The target is the dTTP/UTP pyrophosphatase from Mycoplasmatota.

Target sequence: MLILGSQSPRRKELLESAGLIFNTVKPLFDEDSLPYEGDPSEYVKELAKAKAHSLVSTYPKDVILTADTIVVVDHEILGKPKDEEDAFRMLSLLNDKMHTVYTAVCIKYMDKEEVFLEEADVEFNKMSELDIRSYIQTGESLDKAGAYAIQGIGSKFIKHYEGDFHTIMGLPLKALLTRLKNYPI

Starting minibinder sequence: MNLPDNIKGFYAEAFIVLRVFDWTIIVNVFRFEVEGEDKDYYYIEFDYFNSDGDDYDFDVIFEGNSKLAKKIAAYYIPKIIKFIEEKEKQ

The predicted pose of the binder on its target:
Amino acid sequence: MLILGSQSPRRKELLESAGLIFNTVKPLFDEDSLPYEGDPSEYVKELAKAKAHSLVSTYPKDVILTADTIVVVDHEILGKPKDEEDAFRMLSLLNDKMHTVYTAVCIKYMDKEEVFLEEADVEFNKMSELDIRSYIQTGESLDKAGAYAIQGIGSKFIKHYEGDFHTIMGLPLKALLTRLKNYPI
Amino acid sequence: MNLPDNIKGFYAEAFIVLRVFDWTIIVNVFRFEVEGEDKDYYYIEFDYFNSDGDDYDFDVIFEGNSKLAKKIAAYYIPKIIKFIEEKEKQ
């Protein structure tokens, strides 16, 4: 059985669209317990691994799939905004410039563990203060790294991207589907 | 193909996943707007790959609407399937 250890509606939607059959569960790992030590790639991979490891005892015979996504601009990680004012700060930092989205995926099955990372670059258009505040009022910015969703209302701010669009959504579908062929699902 | 430098918005409208033998076909349909133009543009990505390391892609960009985008996807998908079927005979 495939277990998606994520509550992300976008990750669920991507797997459903690929025709996969799975159950969704919440990972039992406190993300705040892992310190960021300056390497975004290693940080996001360790987060995905920790989430998968938290589920092994409950799902010892299942294929566990977890992911983690972070936004990096000016060498700083932007996590989920704490409130609307924090969302405004984050979007103001992203305004009219490039940032990198990192998504790490962990596939854990029995004694096997596969961890991989995909990156994508995203550039925002110039946004007025009113544009940013109007977007925050939609509620879409909550619970998302960098305070935005590339799919949905926030798509209007996108000037350019490079890489896999699904990586920016939070699950690098092509890379994932290629690897999942090697698992009993 | 190259996307314009002055995109004003980029909207994911649809994606399709198909399986043919051990190949996977992923089709992404995007609509975008260009700064200074009052027109809709579409960007459609076609990716198809198998477990043996074969990996192909192409994309198309055009001015139009959702109806035209569906016609273009419907035009290319059978051609990709035919290509896959021919590869599997060899």

Nothing here was measured; every structure and every effect on binding is a prediction.

## Mutant 1: A12→L

Given A12→L, the binder was predicted to bind the target better. In the binder's first strand, alanine had rested against target Q151 and F165. Leucine kept both contacts and also reached target M169, so the longer nonpolar side chain probably filled space that a methyl group had left open. This mutant became the template, the design on which further substitutions were made.

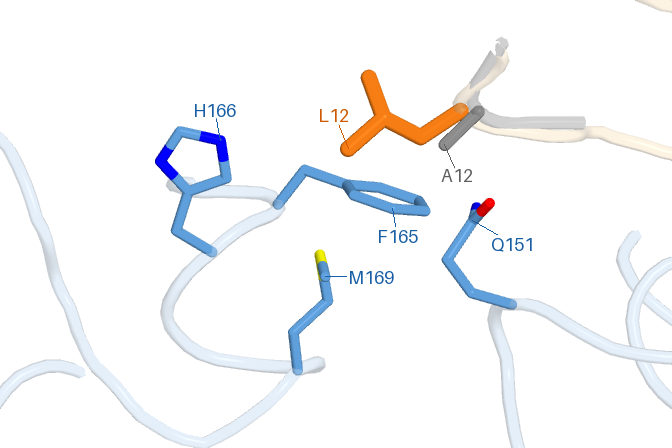
A12→L beside target Q151, F165, H166 and M169, with the old side chain in gray, the new one in orange and target residues in blue. The close-ups each come from a single predicted structure, whose polar contacts are dashed; only those that persist from model to model count as bonds in the text.

## Mutant 2: F30→H

When F30→H was modeled, the stability of the complex was essentially unaffected. Binder F30, in the second strand, lay against target F165. Histidine preserved that contact and added packing and a hydrogen bond with target Y161. A polar group must shed water to form such a bond, a cost that may have canceled the gain. The template kept F30.

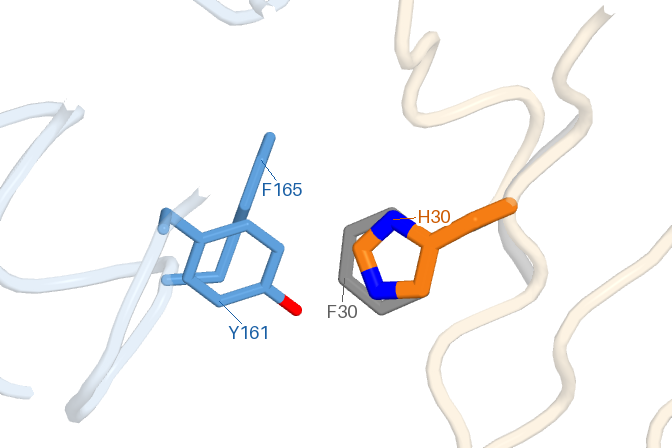
F30→H with target Y161 and F165.

## Mutant 3: D22→N

D22→N was flagged as probably indistinguishable from the template in predicted binding. This binder loop residue hydrogen-bonded to target K181 through its backbone, which asparagine could do as well as aspartate. Elsewhere, binder F15 picked up a contact with target E13, to no evident benefit. The substitution was not kept.

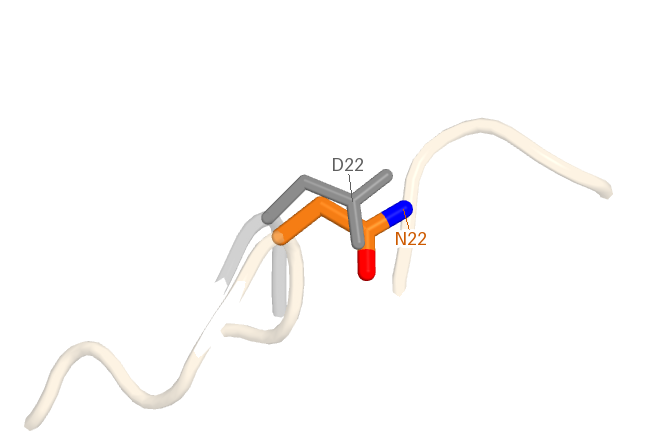
D22→N, with no target residue near enough to be drawn.

## Mutant 4: T24→W

The T24→W mutant, built from the template, was predicted to be much the stronger binder. Threonine, in the second strand, had only grazed target L177 and K181, whereas tryptophan settled against target A18 and L177. Its broad ring plausibly covered a nonpolar patch that threonine was too small to use.

Other contacts shifted too. Binder F15 met target E13, binder I26 met target L173, and binder S51 formed a hydrogen bond to the backbone of target T178, while binder D22 lost its backbone bond to target K181. This mutant, carrying L12 and W24, became the template.

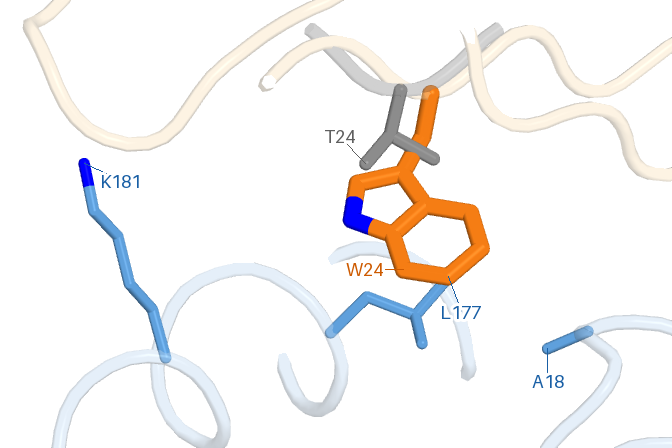
T24→W with target A18, L177 and K181.

## Mutant 5: F32→Y

Predicted engagement of the target by the F32→Y mutant persisted about unchanged. Although position 32 shared the binder's second strand with W24, neither ring made lasting contact with the target, so the added hydroxyl apparently had no partner there. F32 stayed.

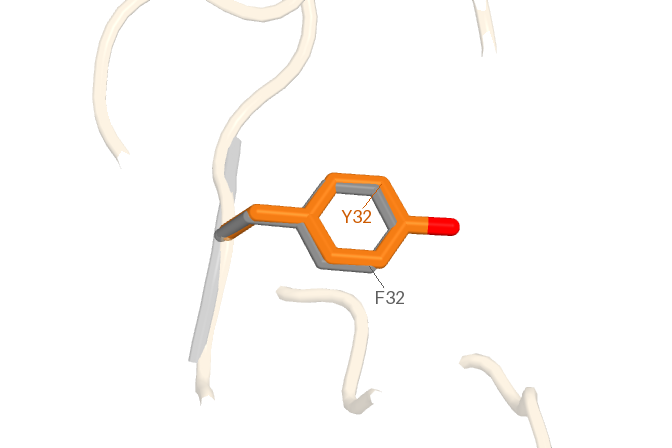
F32→Y, with no target residue within drawing range.

## Mutant 6: L12→V, F15→W, I26→Y and N28→T

In the mutant combining L12→V, F15→W, I26→Y and N28→T, predicted binding was greatly diminished. In the binder's first strand, the shorter V12 no longer reached target M169, while W15 kept the contacts with target E13, L14 and S17 and extended to H166 and M169. In the second strand, Y26 left target K174, stayed on L173, and gained packing with H166 and a hydrogen bond to S17. Binder T28 lost the hydrogen bond that asparagine had made to target H166.

The backbone-to-backbone hydrogen bonds from binder G9 to target I158 and from binder F10 to target S155 also disappeared, although F10 found other contacts with S155. The larger rings may have displaced the binder's sheet, but no single substitution could be blamed. None was kept.

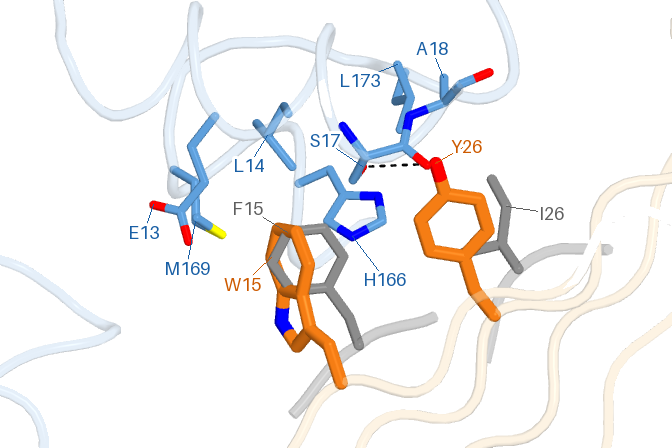
F15→W and I26→Y among target E13, L14, S17, H166, M169 and L173.

## Mutant 7: I7→Q, L12→F, F15→Y and V17→I

Given I7→Q, L12→F, F15→Y and V17→I together, the binder was expected to bind the target worse. Binder I7, in a loop, had leaned on target K159 and made a backbone hydrogen bond to target N125; glutamine merely brushed target I158 and K159. In the binder's first strand, F12 missed target M169, Y15 traded contact with target E13 for a hydrogen bond to S17, and I17 added contact with target L173.

Backbone pairing with target I158 and S155 was again lost, and binder F10 paired with target K156 instead. This suggested that the strand had slipped, though the individual effects could not be separated. The template was retained.

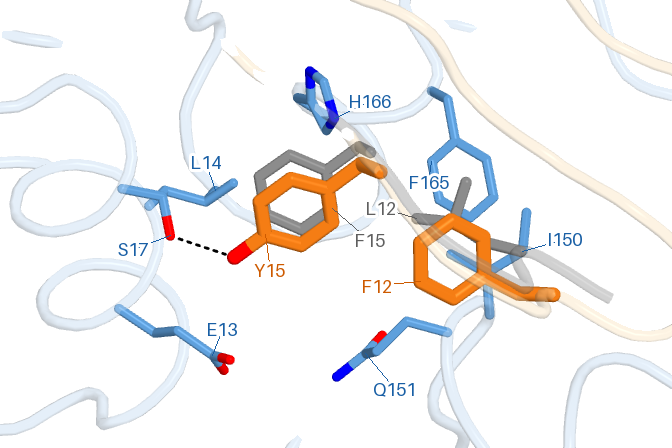
F15→Y and L12→F near target E13, L14, S17, Q151 and F165.

## Mutant 8: K71→L

When K71→L was modeled, the complex was about as stable as before. Position 71 lay in the binder's helix, where neither lysine nor leucine steadily touched the target. Removing the charge changed nothing evident at the interface, and the mutant did not replace the template.

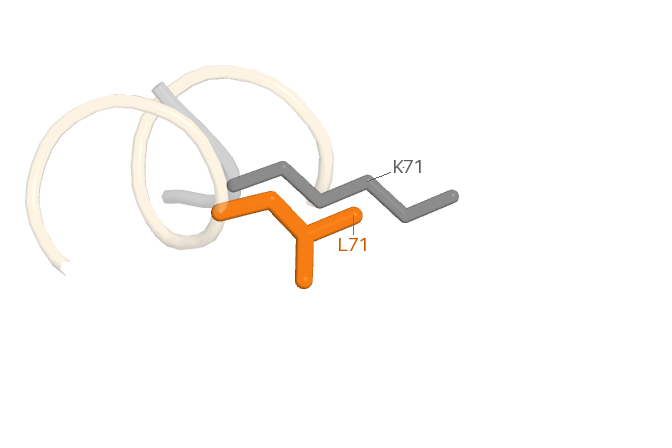
K71→L, with no target residue close enough to show.

## Mutant 9: K67→E

K67→E was flagged as probably matching the template in predicted affinity. It reversed a charge on the same binder helix, a drastic change within a salt bridge, but here neither side chain had a steady partner on the target. The template stayed as it was.

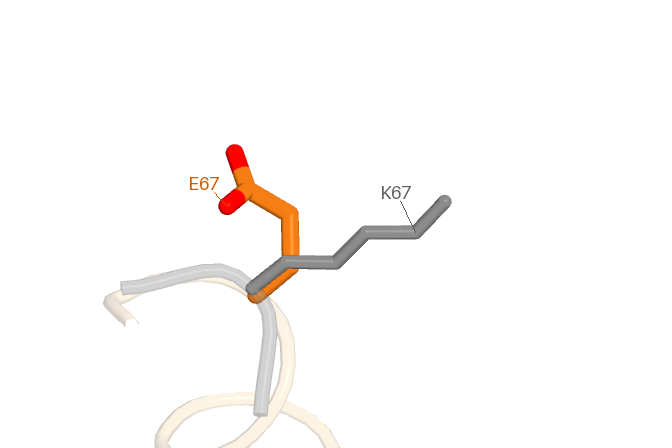
K67→E, with no target residue near enough to appear.

## Mutant 10: A14→Y, K67→E, K71→L and K82→E

A mutant with A14→Y, K67→E, K71→L and K82→E was built from the template and was computed to be the stronger binder. The contacts did not explain this: position 14, in the binder's first strand, and the three helix positions had no steady hold on the target before or after.

K67→E and K71→L had each been neutral alone, so the gain could have come from A14→Y, K82→E or the combination. A better-packed binder or its more negative charge might have helped, but both ideas were conjecture. All four substitutions entered the template.

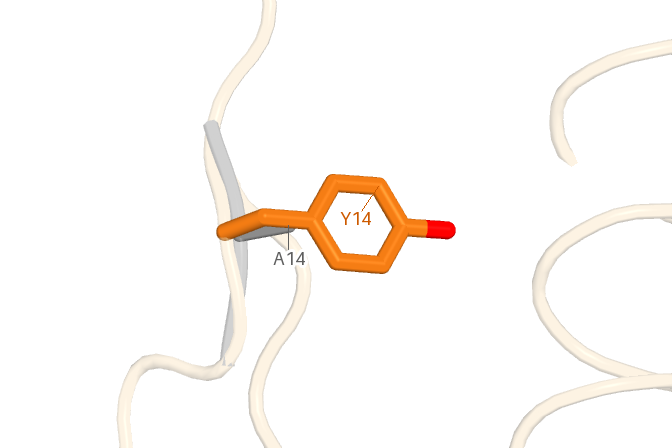
A14→Y, with no target residue close enough to be drawn.

## Mutant 11: D52→S

Modeled engagement of the target by the D52→S mutant remained much the same. Binder D52, in a loop, had formed a salt bridge with target K181, and serine made no lasting contact in its place. Water competes well for charged groups, which may be why this bridge appeared dispensable. The template kept D52.

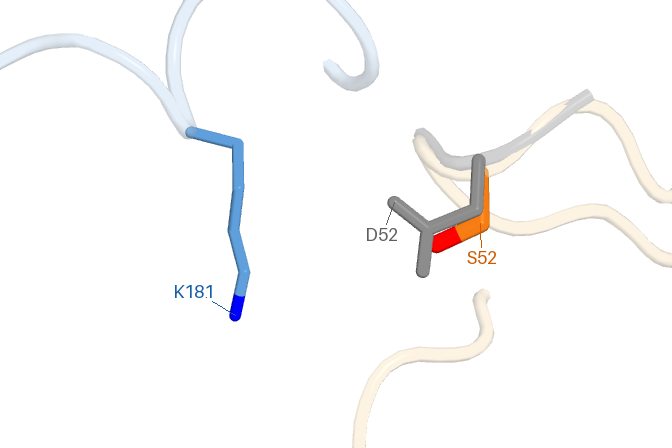
D52→S with target K181.

## Mutant 12: F49→D

In mutant F49→D, predicted binding was sharply diminished. From the binder's third strand, phenylalanine had spanned target K174, L177 and T178; aspartate touched only K174. Binder S51 lost its hydrogen bond to the target T178 backbone, binder D52 its salt bridge with target K181, and binder L12 its contact with target M169. Binder R19 also came close to the like charge of target K181.

An acid beside a lysine can look attractive, but D49 formed no salt bridge. The site probably depended on a ring covering nonpolar surface, including the lysine's hydrocarbon stem. F49 was retained.

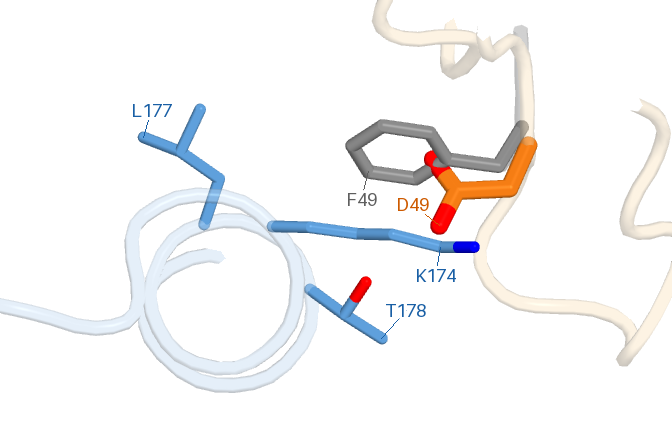
F49→D with target K174, L177 and T178.

## Mutant 13: F49→Y

Given F49→Y, the binder was predicted to bind the target worse. Tyrosine still lay against target K174 and hydrogen-bonded to its backbone, but no longer covered L177 or T178. Binder D47 gained packing with target K174, whereas binder I26 parted from target L173, and binder S51 and D52 again lost their polar links.

Accommodating the hydroxyl may have drawn the ring off its patch. The penalty was smaller than with aspartate, consistent with a site that preferred a ring, ideally a wholly nonpolar one. The template again kept F49.

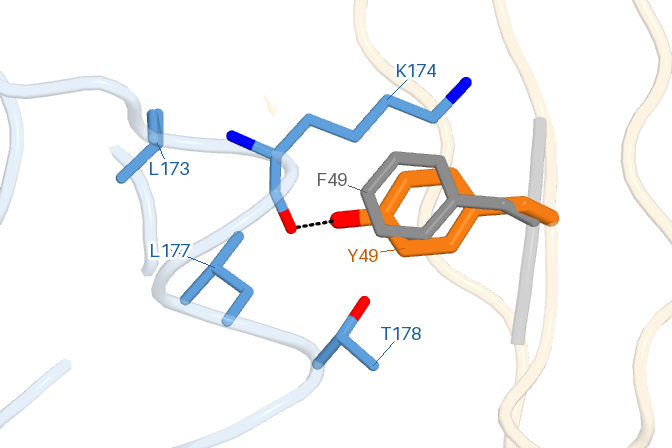
F49→Y with target L173, K174, L177 and T178.

## Mutant 14: E45→Q

When E45→Q was modeled, the complex was neither appreciably stabilized nor destabilized. Glutamate, in the binder's third strand, had hydrogen-bonded to target Y161, and glutamine did likewise. The interaction apparently did not require a charge. E45 remained in the template.

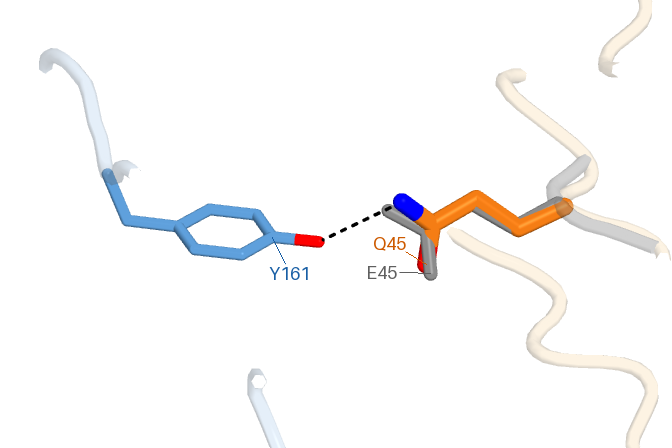
E45→Q with target Y161.

## Mutant 15: F30→V

F30→V was flagged as probably looser than the template in predicted binding. In this template, binder F30 rested on both target Y161 and F165, but valine reached only F165. Binder L12 also lost target M169, and new contacts from binder F10 to target K159 and H160, and from binder F15 to target H166, did not compensate. Since histidine had been tolerated in an earlier template, a flat ring with sufficient reach seemed to be what position 30 needed. The substitution was dropped.

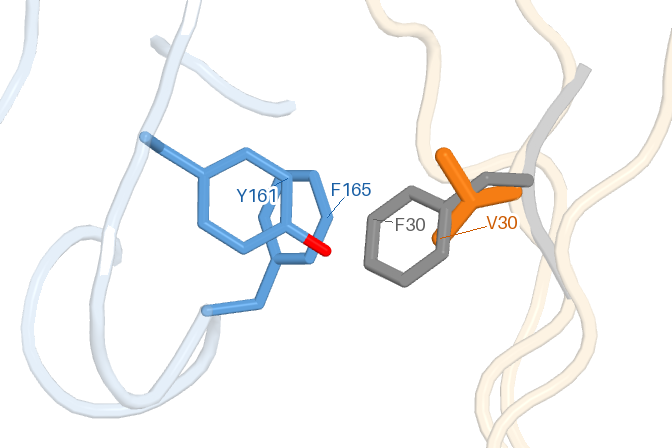
F30→V with target Y161 and F165.

## The resulting design

The best design was mutant 10, predicted to bind far better than the start, with a confidently modeled interface. It carried A12→L, A14→Y, T24→W, K67→E, K71→L and K82→E.

Final sequence: MNLPDNIKGFYLEYFIVLRVFDWWIIVNVFRFEVEGEDKDYYYIEFDYFNSDGDDYDFDVIFEGNSELAKLIAAYYIPKIIEFIEEKEKQ

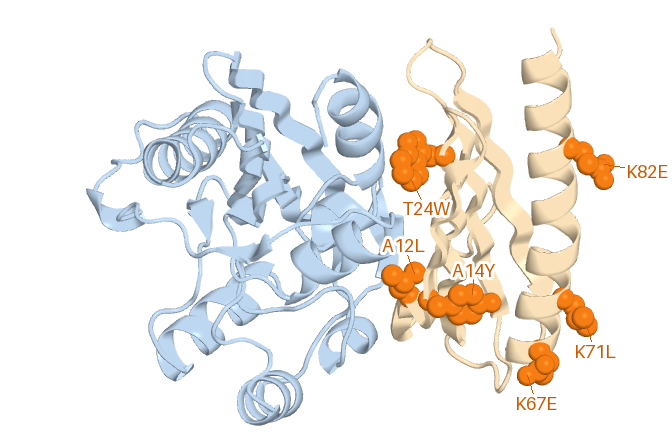
The whole final complex, with the target in pale blue, the binder in pale orange and side chains that differ from the start as orange spheres.

Against this target, the predictions favored a sheet presenting well-fitted nonpolar side chains. The clearest evidence supported a large ring at binder position 24 against target A18 and L177, and phenylalanine at 49 across target K174, L177 and T178. They also favored leucine at binder position 12, reaching target M169, and a ring at 30 against target Y161 and F165.

Mutants with several substitutions gave less direct support for preserving binder I7, F15 and I26, the hydrogen bond from binder N28 to target H166, and the backbone pairing of binder G9 and F10 with target I158 and S155. The charges at binder positions 22, 45 and 52 seemed to matter little, while the salt bridges from binder D47 and D55 to target K174 went untested. The changes to avoid, on these predictions, were shrinking the side chains that did the packing, putting a charge or hydroxyl at binder position 49, and accepting a new hydrogen bond at the cost of an existing nonpolar fit.